# Fitting a nanobody to the phosphocarrier protein HPr

A histidine that relays a phosphoryl group during bacterial sugar uptake is the signature residue of HPr. The target here is HPr from Bacillales, and the binder is a nanobody, numbered sequentially along its chain.

Target sequence: MDLIGGIFVISKKVTVQLKTGLHARPAALFVQEANKFSSDIFVEKEDKKVNAKSIMGIMSLAINSGSEITIIADGSDEEQAVENLATLLSKES

Starting nanobody: QVQLVESGGGLVQAGGSLRLSCAASGFTISNAVVHWYRQAPGKEREWVAAIISAEDETHYADSVKGRFTISRDNAKNTVYLQMNSLKPEDTAVYYCNVVKVLNQISIDEYWGQGTQVTVSA

Co-folded model of the target and the binder:
């Protein structure tokens, strides 16, 4: 459990192992998974943070294979949300 | 009928320039996300550049930053990739990929046929 801005949330830093990165269809699949959770979920790359439940948000980060990103979740299912999303980014498809 | 046609490829010497075009018909490209990918022989397809939503947010792979520029001409329904300072390692078939966002969780995706770029030493 990490403290961000004085608020307790969970975060996890992930290196994206998807060979195509998070563009187009992989981004849509990631966003669809994020939308299964009630938690507020964000993805941060460098100094830009976006809503993980928005395809345009995720695509605006232009996440490639090998990018380091942080998944941030705040809600009742925050731990499962972070775990599931990190797992998606660790697959090589 | 929806079509994407890439053009502008060819043979060029290292240090030279080419401008690729991706012309769309059957839909409006102005509110789409457009990517360029490339695939060299025997390698996996790799992402090169993106122009996102309106007209001004662009992103580039590290290998092409400072040399390539993606742009959109809404009047011609066309996206361009200006490639400067070309290197032999830029040799590949270049593909245009257009993504129309239908809602927050779904897309339509279109690919062009590809245009060959060959950079000789």
């Amino acid at each position: 459990m990490d403290l961000i801005g004085g608020i307790f949330v969970i975060s996890k830093k992930v290196t994206v192992q998807l060979k195509t990165g998070l563009h187009a269809r992989p981004a849509a699949l990631f966003v669809q998974e994020a939308n299964k959770f009630s938690s507020d979920i964000f993805v941060e790359k460098e100094d830009k943070k976006v809503n993980a439940k928005s395809i345009m948000g995720i695509m605006s980060l232009a996440i490639n294979s090998g990018s380091e990103i942080t998944i941030i979740a705040d809600g009742s299912d925050e731990e499962q949300a972070v775990e599931n999303l990190a797992t998606l980014l660790s697959k090589e498809s | 009928q929806v079509q994407l046609v890439e053009s502008g490829g060819g043979l060029v010497q290292a240090g030279g320039s080419l401008r690729l075009s991706c012309a769309a018909s059957g839909f409006t490209i102005s509110n789409a996300v457009v990517h360029w990918y490339r695939q060299a022989p025997g390698k996996e397809r790799e992402w090169v550049a993106a122009i996102i939503s309106a007209e001004d947010e662009t992103h580039y792979a590290d290998s092409v930053k400072g040399r390539f520029t993606i742009s959109r001409d809404n009047a011609k329904n066309t996206v361009y990739l200006q490639m400067n300072s070309l290197k032999p390692e830029d040799t590949a078939v270049y593909y245009c990929n257009v993504v129309k966002v239908l809602n927050q969780i779904s897309i339509d995706e279109y690919w062009g046929q590809g245009t060959q770029v060959t950079v000789s030493a």

The target's site runs from H23 across helical residues including A28, Q32, I55, M56 and M59. Every structure, and every verdict on binding, comes from computation rather than experiment. Each step mutates the incumbent, the best design so far.

## Step 1. Positions 107 and 109

The variant with I to F at position 107 and E to D at position 109 is predicted to engage the target less strongly than the starting design. In CDR3, I107 lies against target A24, A28 and I55, and E109 against A24. The variant cannot be placed reliably, so contacts do not explain the loss.

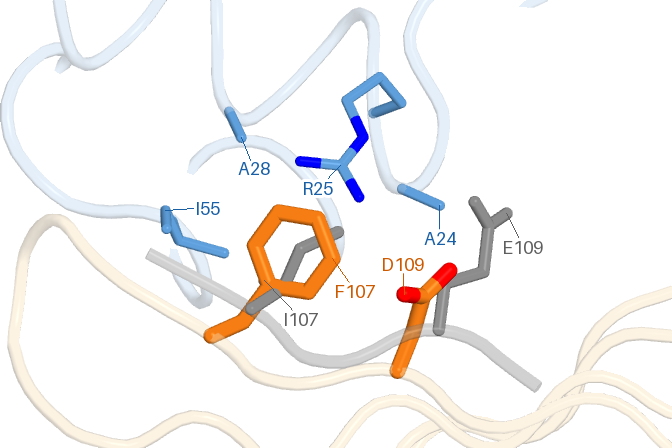
I to F at 107 and E to D at 109 near target A24, A28 and I55, with old side chains gray, new ones orange and target residues blue. Here and below, any dashes link polar atoms that lie close in one sampled model; the text counts only contacts that most of the models share.

## Step 2. Positions 55 and 57

Computed for E to L at both positions 55 and 57: tighter binding. In CDR2, binder L55 reaches target M56, where glutamate made no steady contact. L57 gives up a salt bridge to target K48 and only grazes S60. Nonpolar side chains plausibly suit the methionine's surroundings better than charges. Both leucines are carried forward.

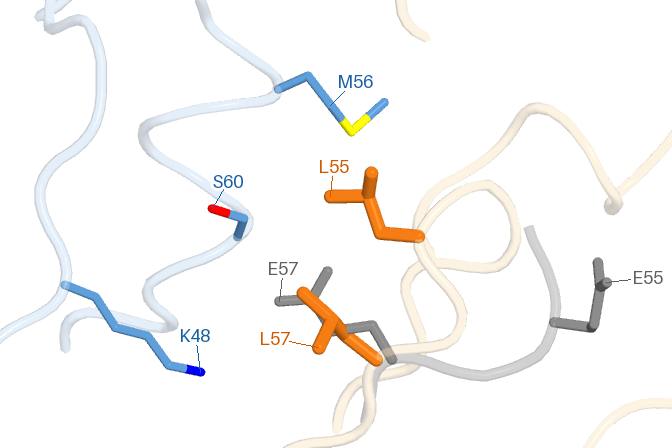
E to L at 55 and 57, with target K48, M56 and S60.

## Step 3. Positions 99, 105 and 106

Following V to D at position 99, I to V at 105 and S to T at 106, predicted binding is greatly reduced. In the incumbent, V99 contacts target A24 and M59, I105 meets Q32 and N35, and S106 brushes I55. No trustworthy pose emerges, but burying aspartate against nonpolar residues is a likely cost.

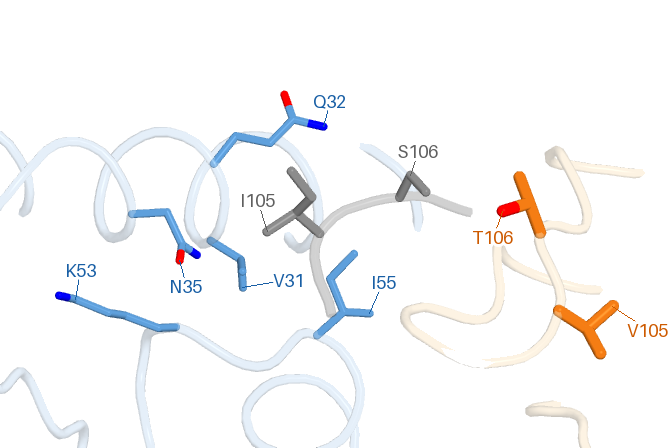
I to V at 105 and S to T at 106, laid onto the earlier pose beside target Q32, N35 and I55.

## Step 4. Positions 59 and 105

For predicted binding, H to D at position 59 with I to F at 105 is strongly detrimental. Binder H59 hydrogen-bonds to the backbone of target S60 and rests on A62. Aspartate might sustain neither contact, though the variant's placement is too uncertain to tell.

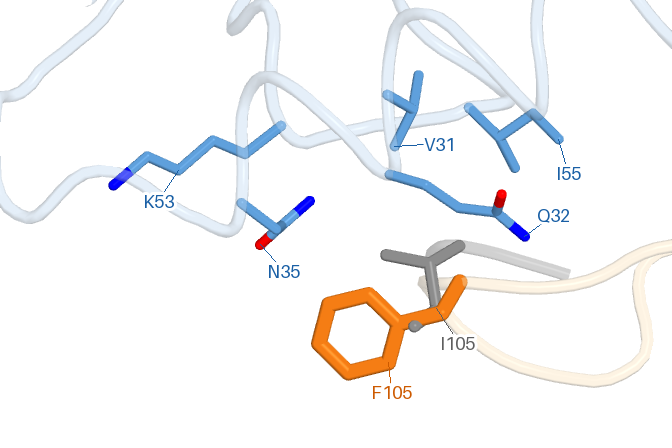
I to F at 105, with target V31, Q32 and N35.

## Step 5. Positions 53, 101 and 105

S to L at position 53, V to I at 101 and I to T at 105, placed in the incumbent, shift predicted binding favorably. Binder position 53 makes no steady contact either way. I101 keeps target I55 and M56, perhaps covering them more fully. T105 trades target N35 for V31, preserving the backbone hydrogen bond to Q32. Elsewhere, binder E109 gains target A24 and binder V33 loses M56. All three mutations are kept and share the credit.

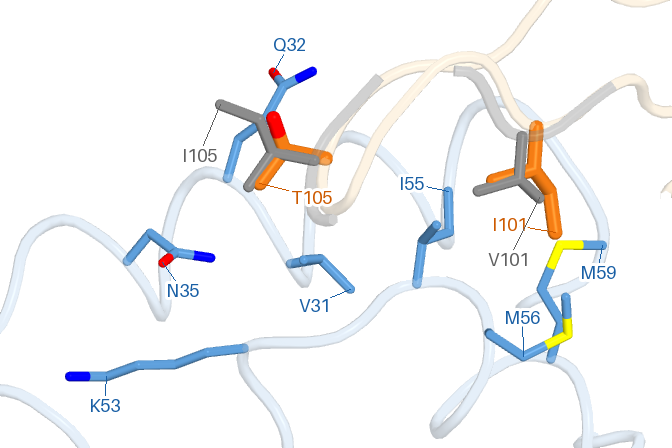
I to T at 105 and V to I at 101, with target V31, Q32, I55 and M56.

## Step 6. Positions 105 and 107

T to I at position 105 with I to T at 107, computed against the incumbent, is strongly negative for binding. Position 105 retains target V31 and Q32, position 107 retains I55, and framework E44 gains target K19. These contacts leave the drop unexplained, though threonine offers I55 less nonpolar surface.

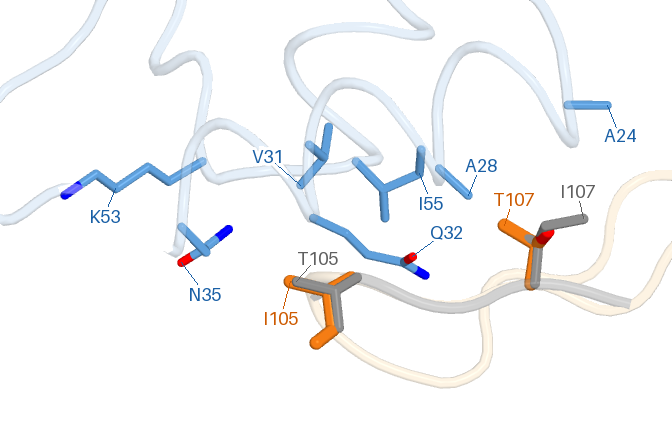
T to I at 105 and I to T at 107, with target V31, Q32 and I55.

## Step 7. Positions 55 and 105

The variant with L to V at position 55 and T to L at 105 is expected to bind much less strongly. The shorter valine no longer reaches target M56. L105 moves from target V31 to Q32 and N35, and binder Q104 loses its backbone hydrogen bond with target I55, suggesting a displaced loop.

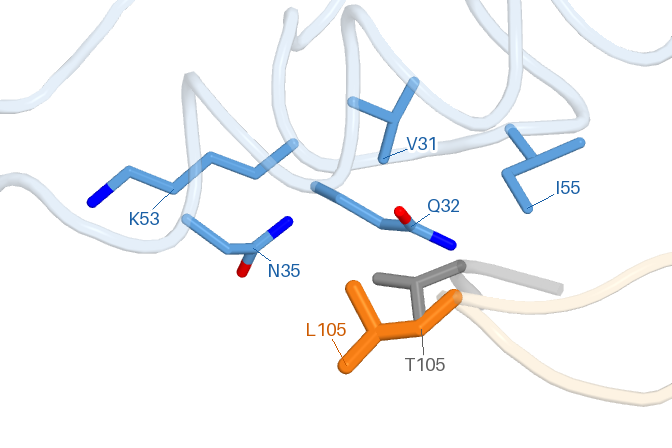
T to L at 105, with target V31, Q32 and N35.

## Step 8. Positions 103 and 107

Computed for N to F at position 103 and I to W at 107: far weaker binding. Binder N103 skims target I55, while I107 sits against it. Two aromatic rings may crowd this spot, but the model finds no dependable arrangement.

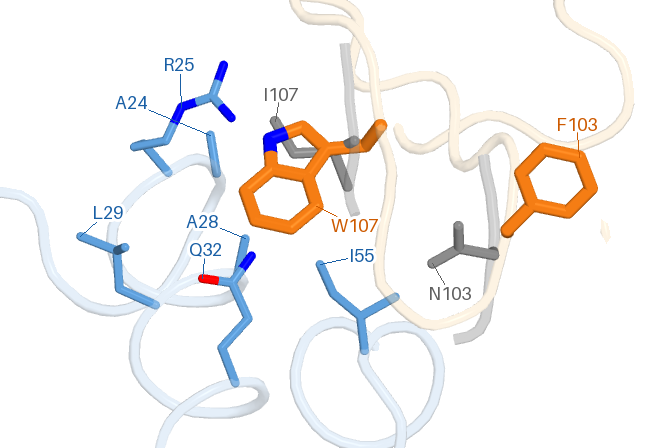
I to W at 107 and N to F at 103, laid onto the earlier pose near target A24, A28 and I55.

## Step 9. Positions 32 and 52

Following A to S at position 32 and I to V at 52, modelled binding is enhanced. CDR1 position 32 has no steady contact before or after. In CDR2, V52 exchanges isoleucine's contact with target S60 for light touches on M56, M59 and S60. The contacts give no clear reason for the gain. Both mutations join the incumbent.

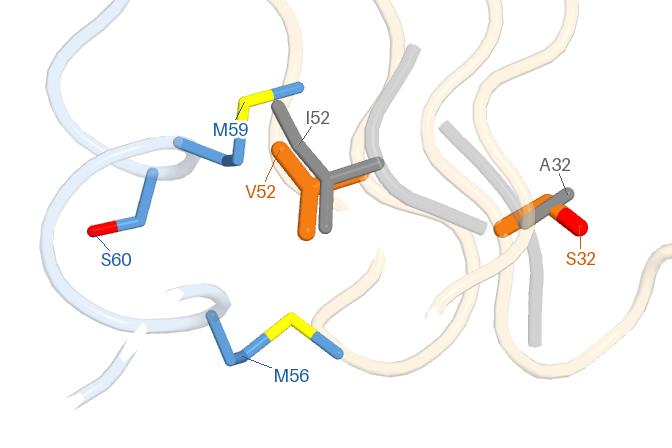
I to V at 52 and A to S at 32, with target M56, M59 and S60.

## Step 10. Positions 57 and 107

As far as predicted binding goes, L to E at position 57 with I to F at 107 is very harmful. E57 restores the salt bridge to target K48 in place of the S60 contact. F107 leaves target A24 and I55 for A28, and binder T105 loses both V31 and Q32. The salt bridge apparently cannot offset a disturbed CDR3.

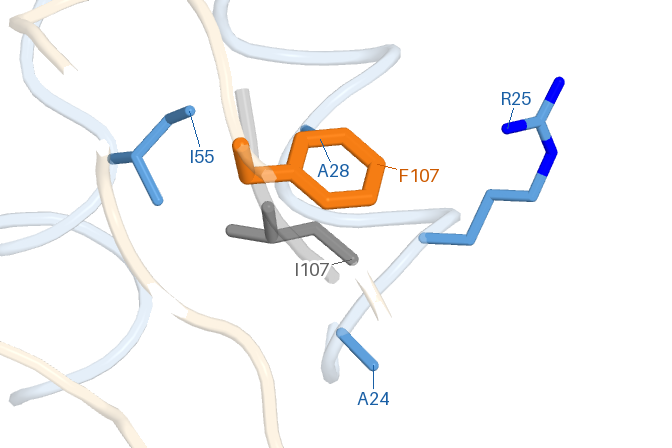
I to F at 107, with target A24, A28 and I55.

## Step 11. Positions 101 and 109

I to Y at position 101 and E to Q at 109 shift computed binding sharply for the worse. Y101 adds target M59 to I55 and M56, while Q109 slips from A24 to glancing contact with A24 and R25. Losing a negative charge near that arginine may matter, as may tyrosine's bulk.

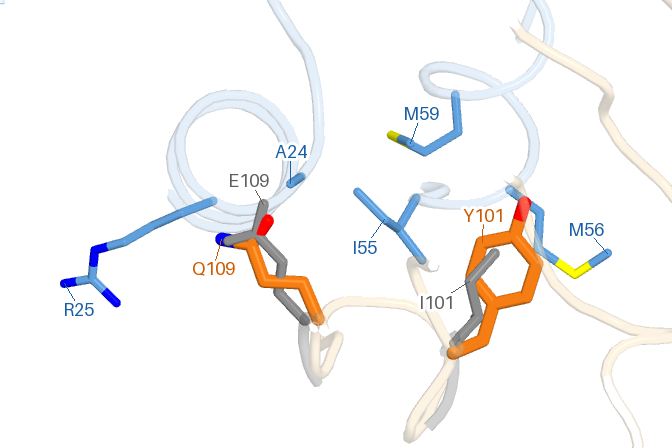
I to Y at 101 and E to Q at 109, with target A24, R25, I55, M56 and M59.

## Step 12. Positions 99 and 105

V to F at position 99 with T to L at 105 computes as strongly negative for binding. Binder V99 fits against target A24 and M59, and T105 against V31. Both replacements are larger and could overfill these places, although the variant's position remains unresolved.

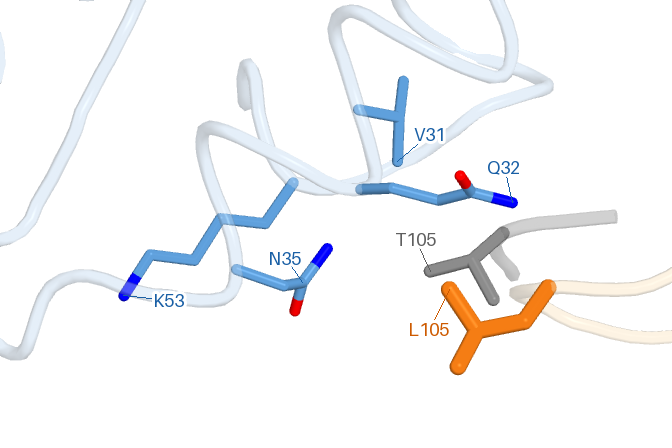
T to L at 105, with target V31, Q32 and N35.

## Step 13. Positions 59 and 104

The variant with H to R at position 59 and Q to E at 104 is predicted to engage the target far less strongly. Binder R59 preserves histidine's contacts with target S60 and A62. E104 keeps the backbone bond to target I55 but loses S54. Either new charge could be costly to bury.

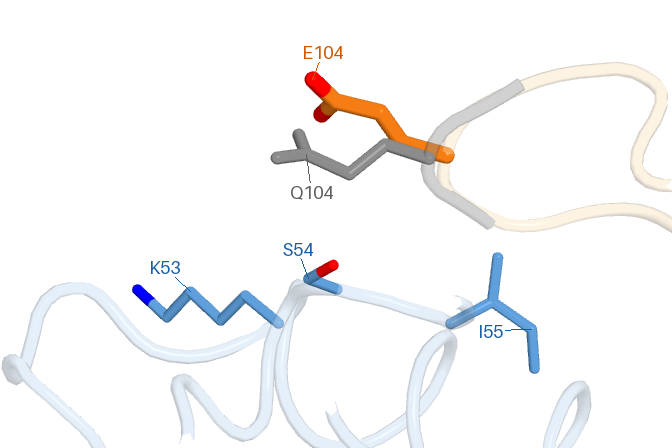
Q to E at 104, with target K53, S54 and I55.

## Step 14. Positions 57 and 101

Computed for L to T at position 57 and I to T at 101: much weaker binding. T57 loses target S60, and T101 holds I55 but loses M56. Smaller, more polar side chains probably leave this surface poorly covered.

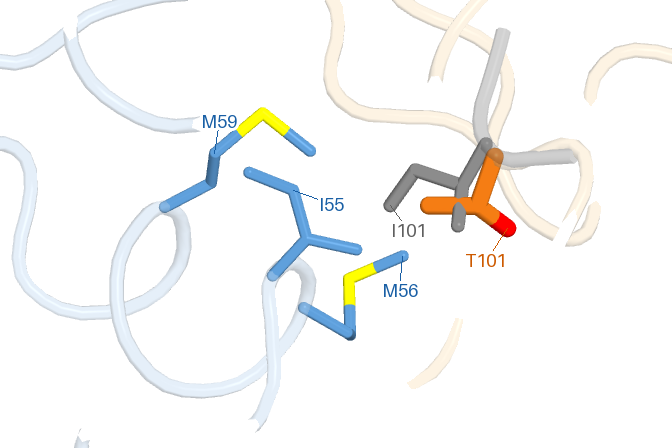
I to T at 101, with target I55, M56 and M59.

## Step 15. Positions 31 and 101

Following N to I at position 31 and I to Y at 101, expected binding falls steeply. Binder I31 loses asparagine's faint contact with target M56, while Y101 still meets I55 and M56. Tyrosine's recurrence in a large loss suggests a poor fit that the contacts alone do not reveal.

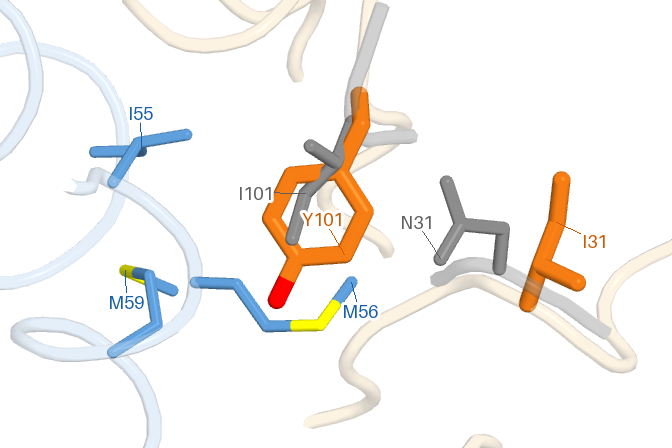
I to Y at 101 and N to I at 31, with target I55, M56 and M59.

## Step 16. Positions 31 and 101

For modelled binding, N to R at position 31 with I to G at 101 is highly detrimental. R31, like asparagine, only brushes target M56. G101 loses target I55 and scarcely reaches M56, probably leaving a gap. Binder H35 gains target M59, and V52 replaces L57 against S60, without making up the loss.

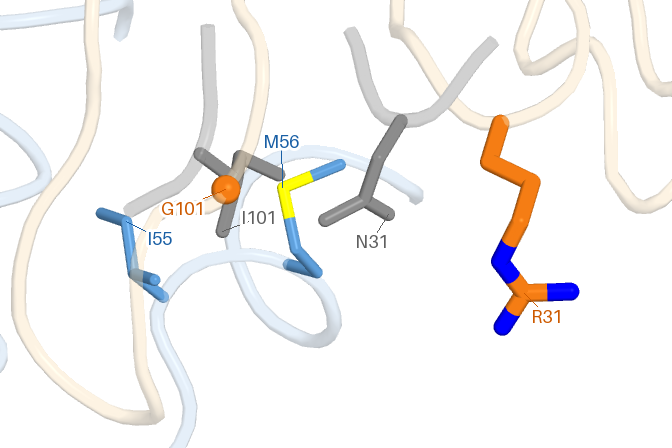
I to G at 101 and N to R at 31, with target I55 and M56.

## Step 17. Positions 105 and 107

T to M at position 105 and I to D at 107, placed in the incumbent, shift predicted binding very unfavorably. No convincing complex forms in the model. The incumbent's T105 meets target V31 and Q32, and its I107 covers A24 and I55, nonpolar neighbors that presumably suit aspartate badly.

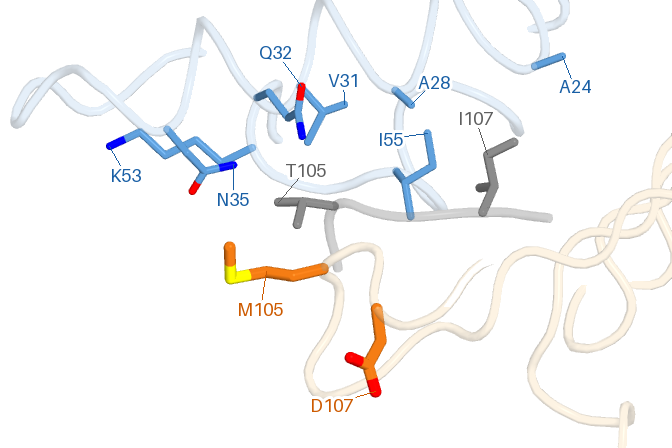
T to M at 105 and I to D at 107, with target A24, V31, Q32 and I55.

## Step 18. Positions 99, 101 and 104

V to D at position 99, I to Q at 101 and Q to G at 104, computed against the incumbent, are strongly negative for binding. The pose is uncertain. The mutations put polar groups where the incumbent covers target A24, I55, M56 and M59, and remove a side chain beside S54, which could undo much of CDR3's fit.

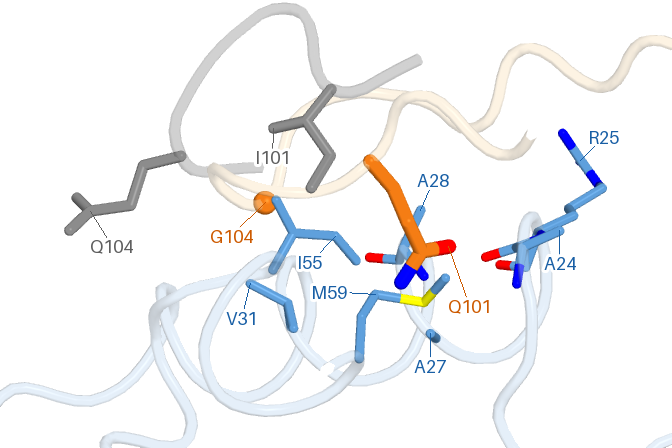
I to Q at 101 and Q to G at 104, laid onto the earlier pose near target V31, I55 and M59.

## What the target wants

The best design, from step 9, carries the mutations of steps 2, 5 and 9. It is predicted to bind far better than the start, with moderate confidence in its interface.

Final nanobody: QVQLVESGGGLVQAGGSLRLSCAASGFTISNSVVHWYRQAPGKEREWVAAIVLALDLTHYADSVKGRFTISRDNAKNTVYLQMNSLKPEDTAVYYCNVVKILNQTSIDEYWGQGTQVTVSA

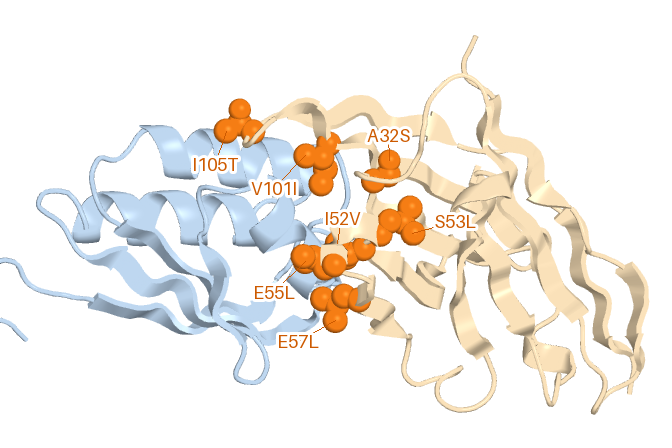
The final complex, with target pale blue, binder pale orange and side chains that differ from the start as orange spheres.

The predictions favor branched aliphatic side chains in CDR3: V99 on target A24 and M59, I101 on I55 and M56, and I107 on A24 and I55. They also favor neutral Q104 and compact T105, which make backbone hydrogen bonds to target I55 and Q32, with E109 retained beside A24.

In CDR2, they favor leucines over glutamates at 55 and 57, although L55's contact with target M56 is not steady in the final model. Binder H59 keeps its bond to the S60 backbone. Binder V33 on target M59, and H35 and W47 on target H23, complete the interface but remain untested.

Since mutations always come in groups, individual preferences are inferences. The predictions argue against aromatic or polar replacements at binder positions 99, 101 and 107, glycine at 101, larger side chains at 105, and new charges at 59 or 104.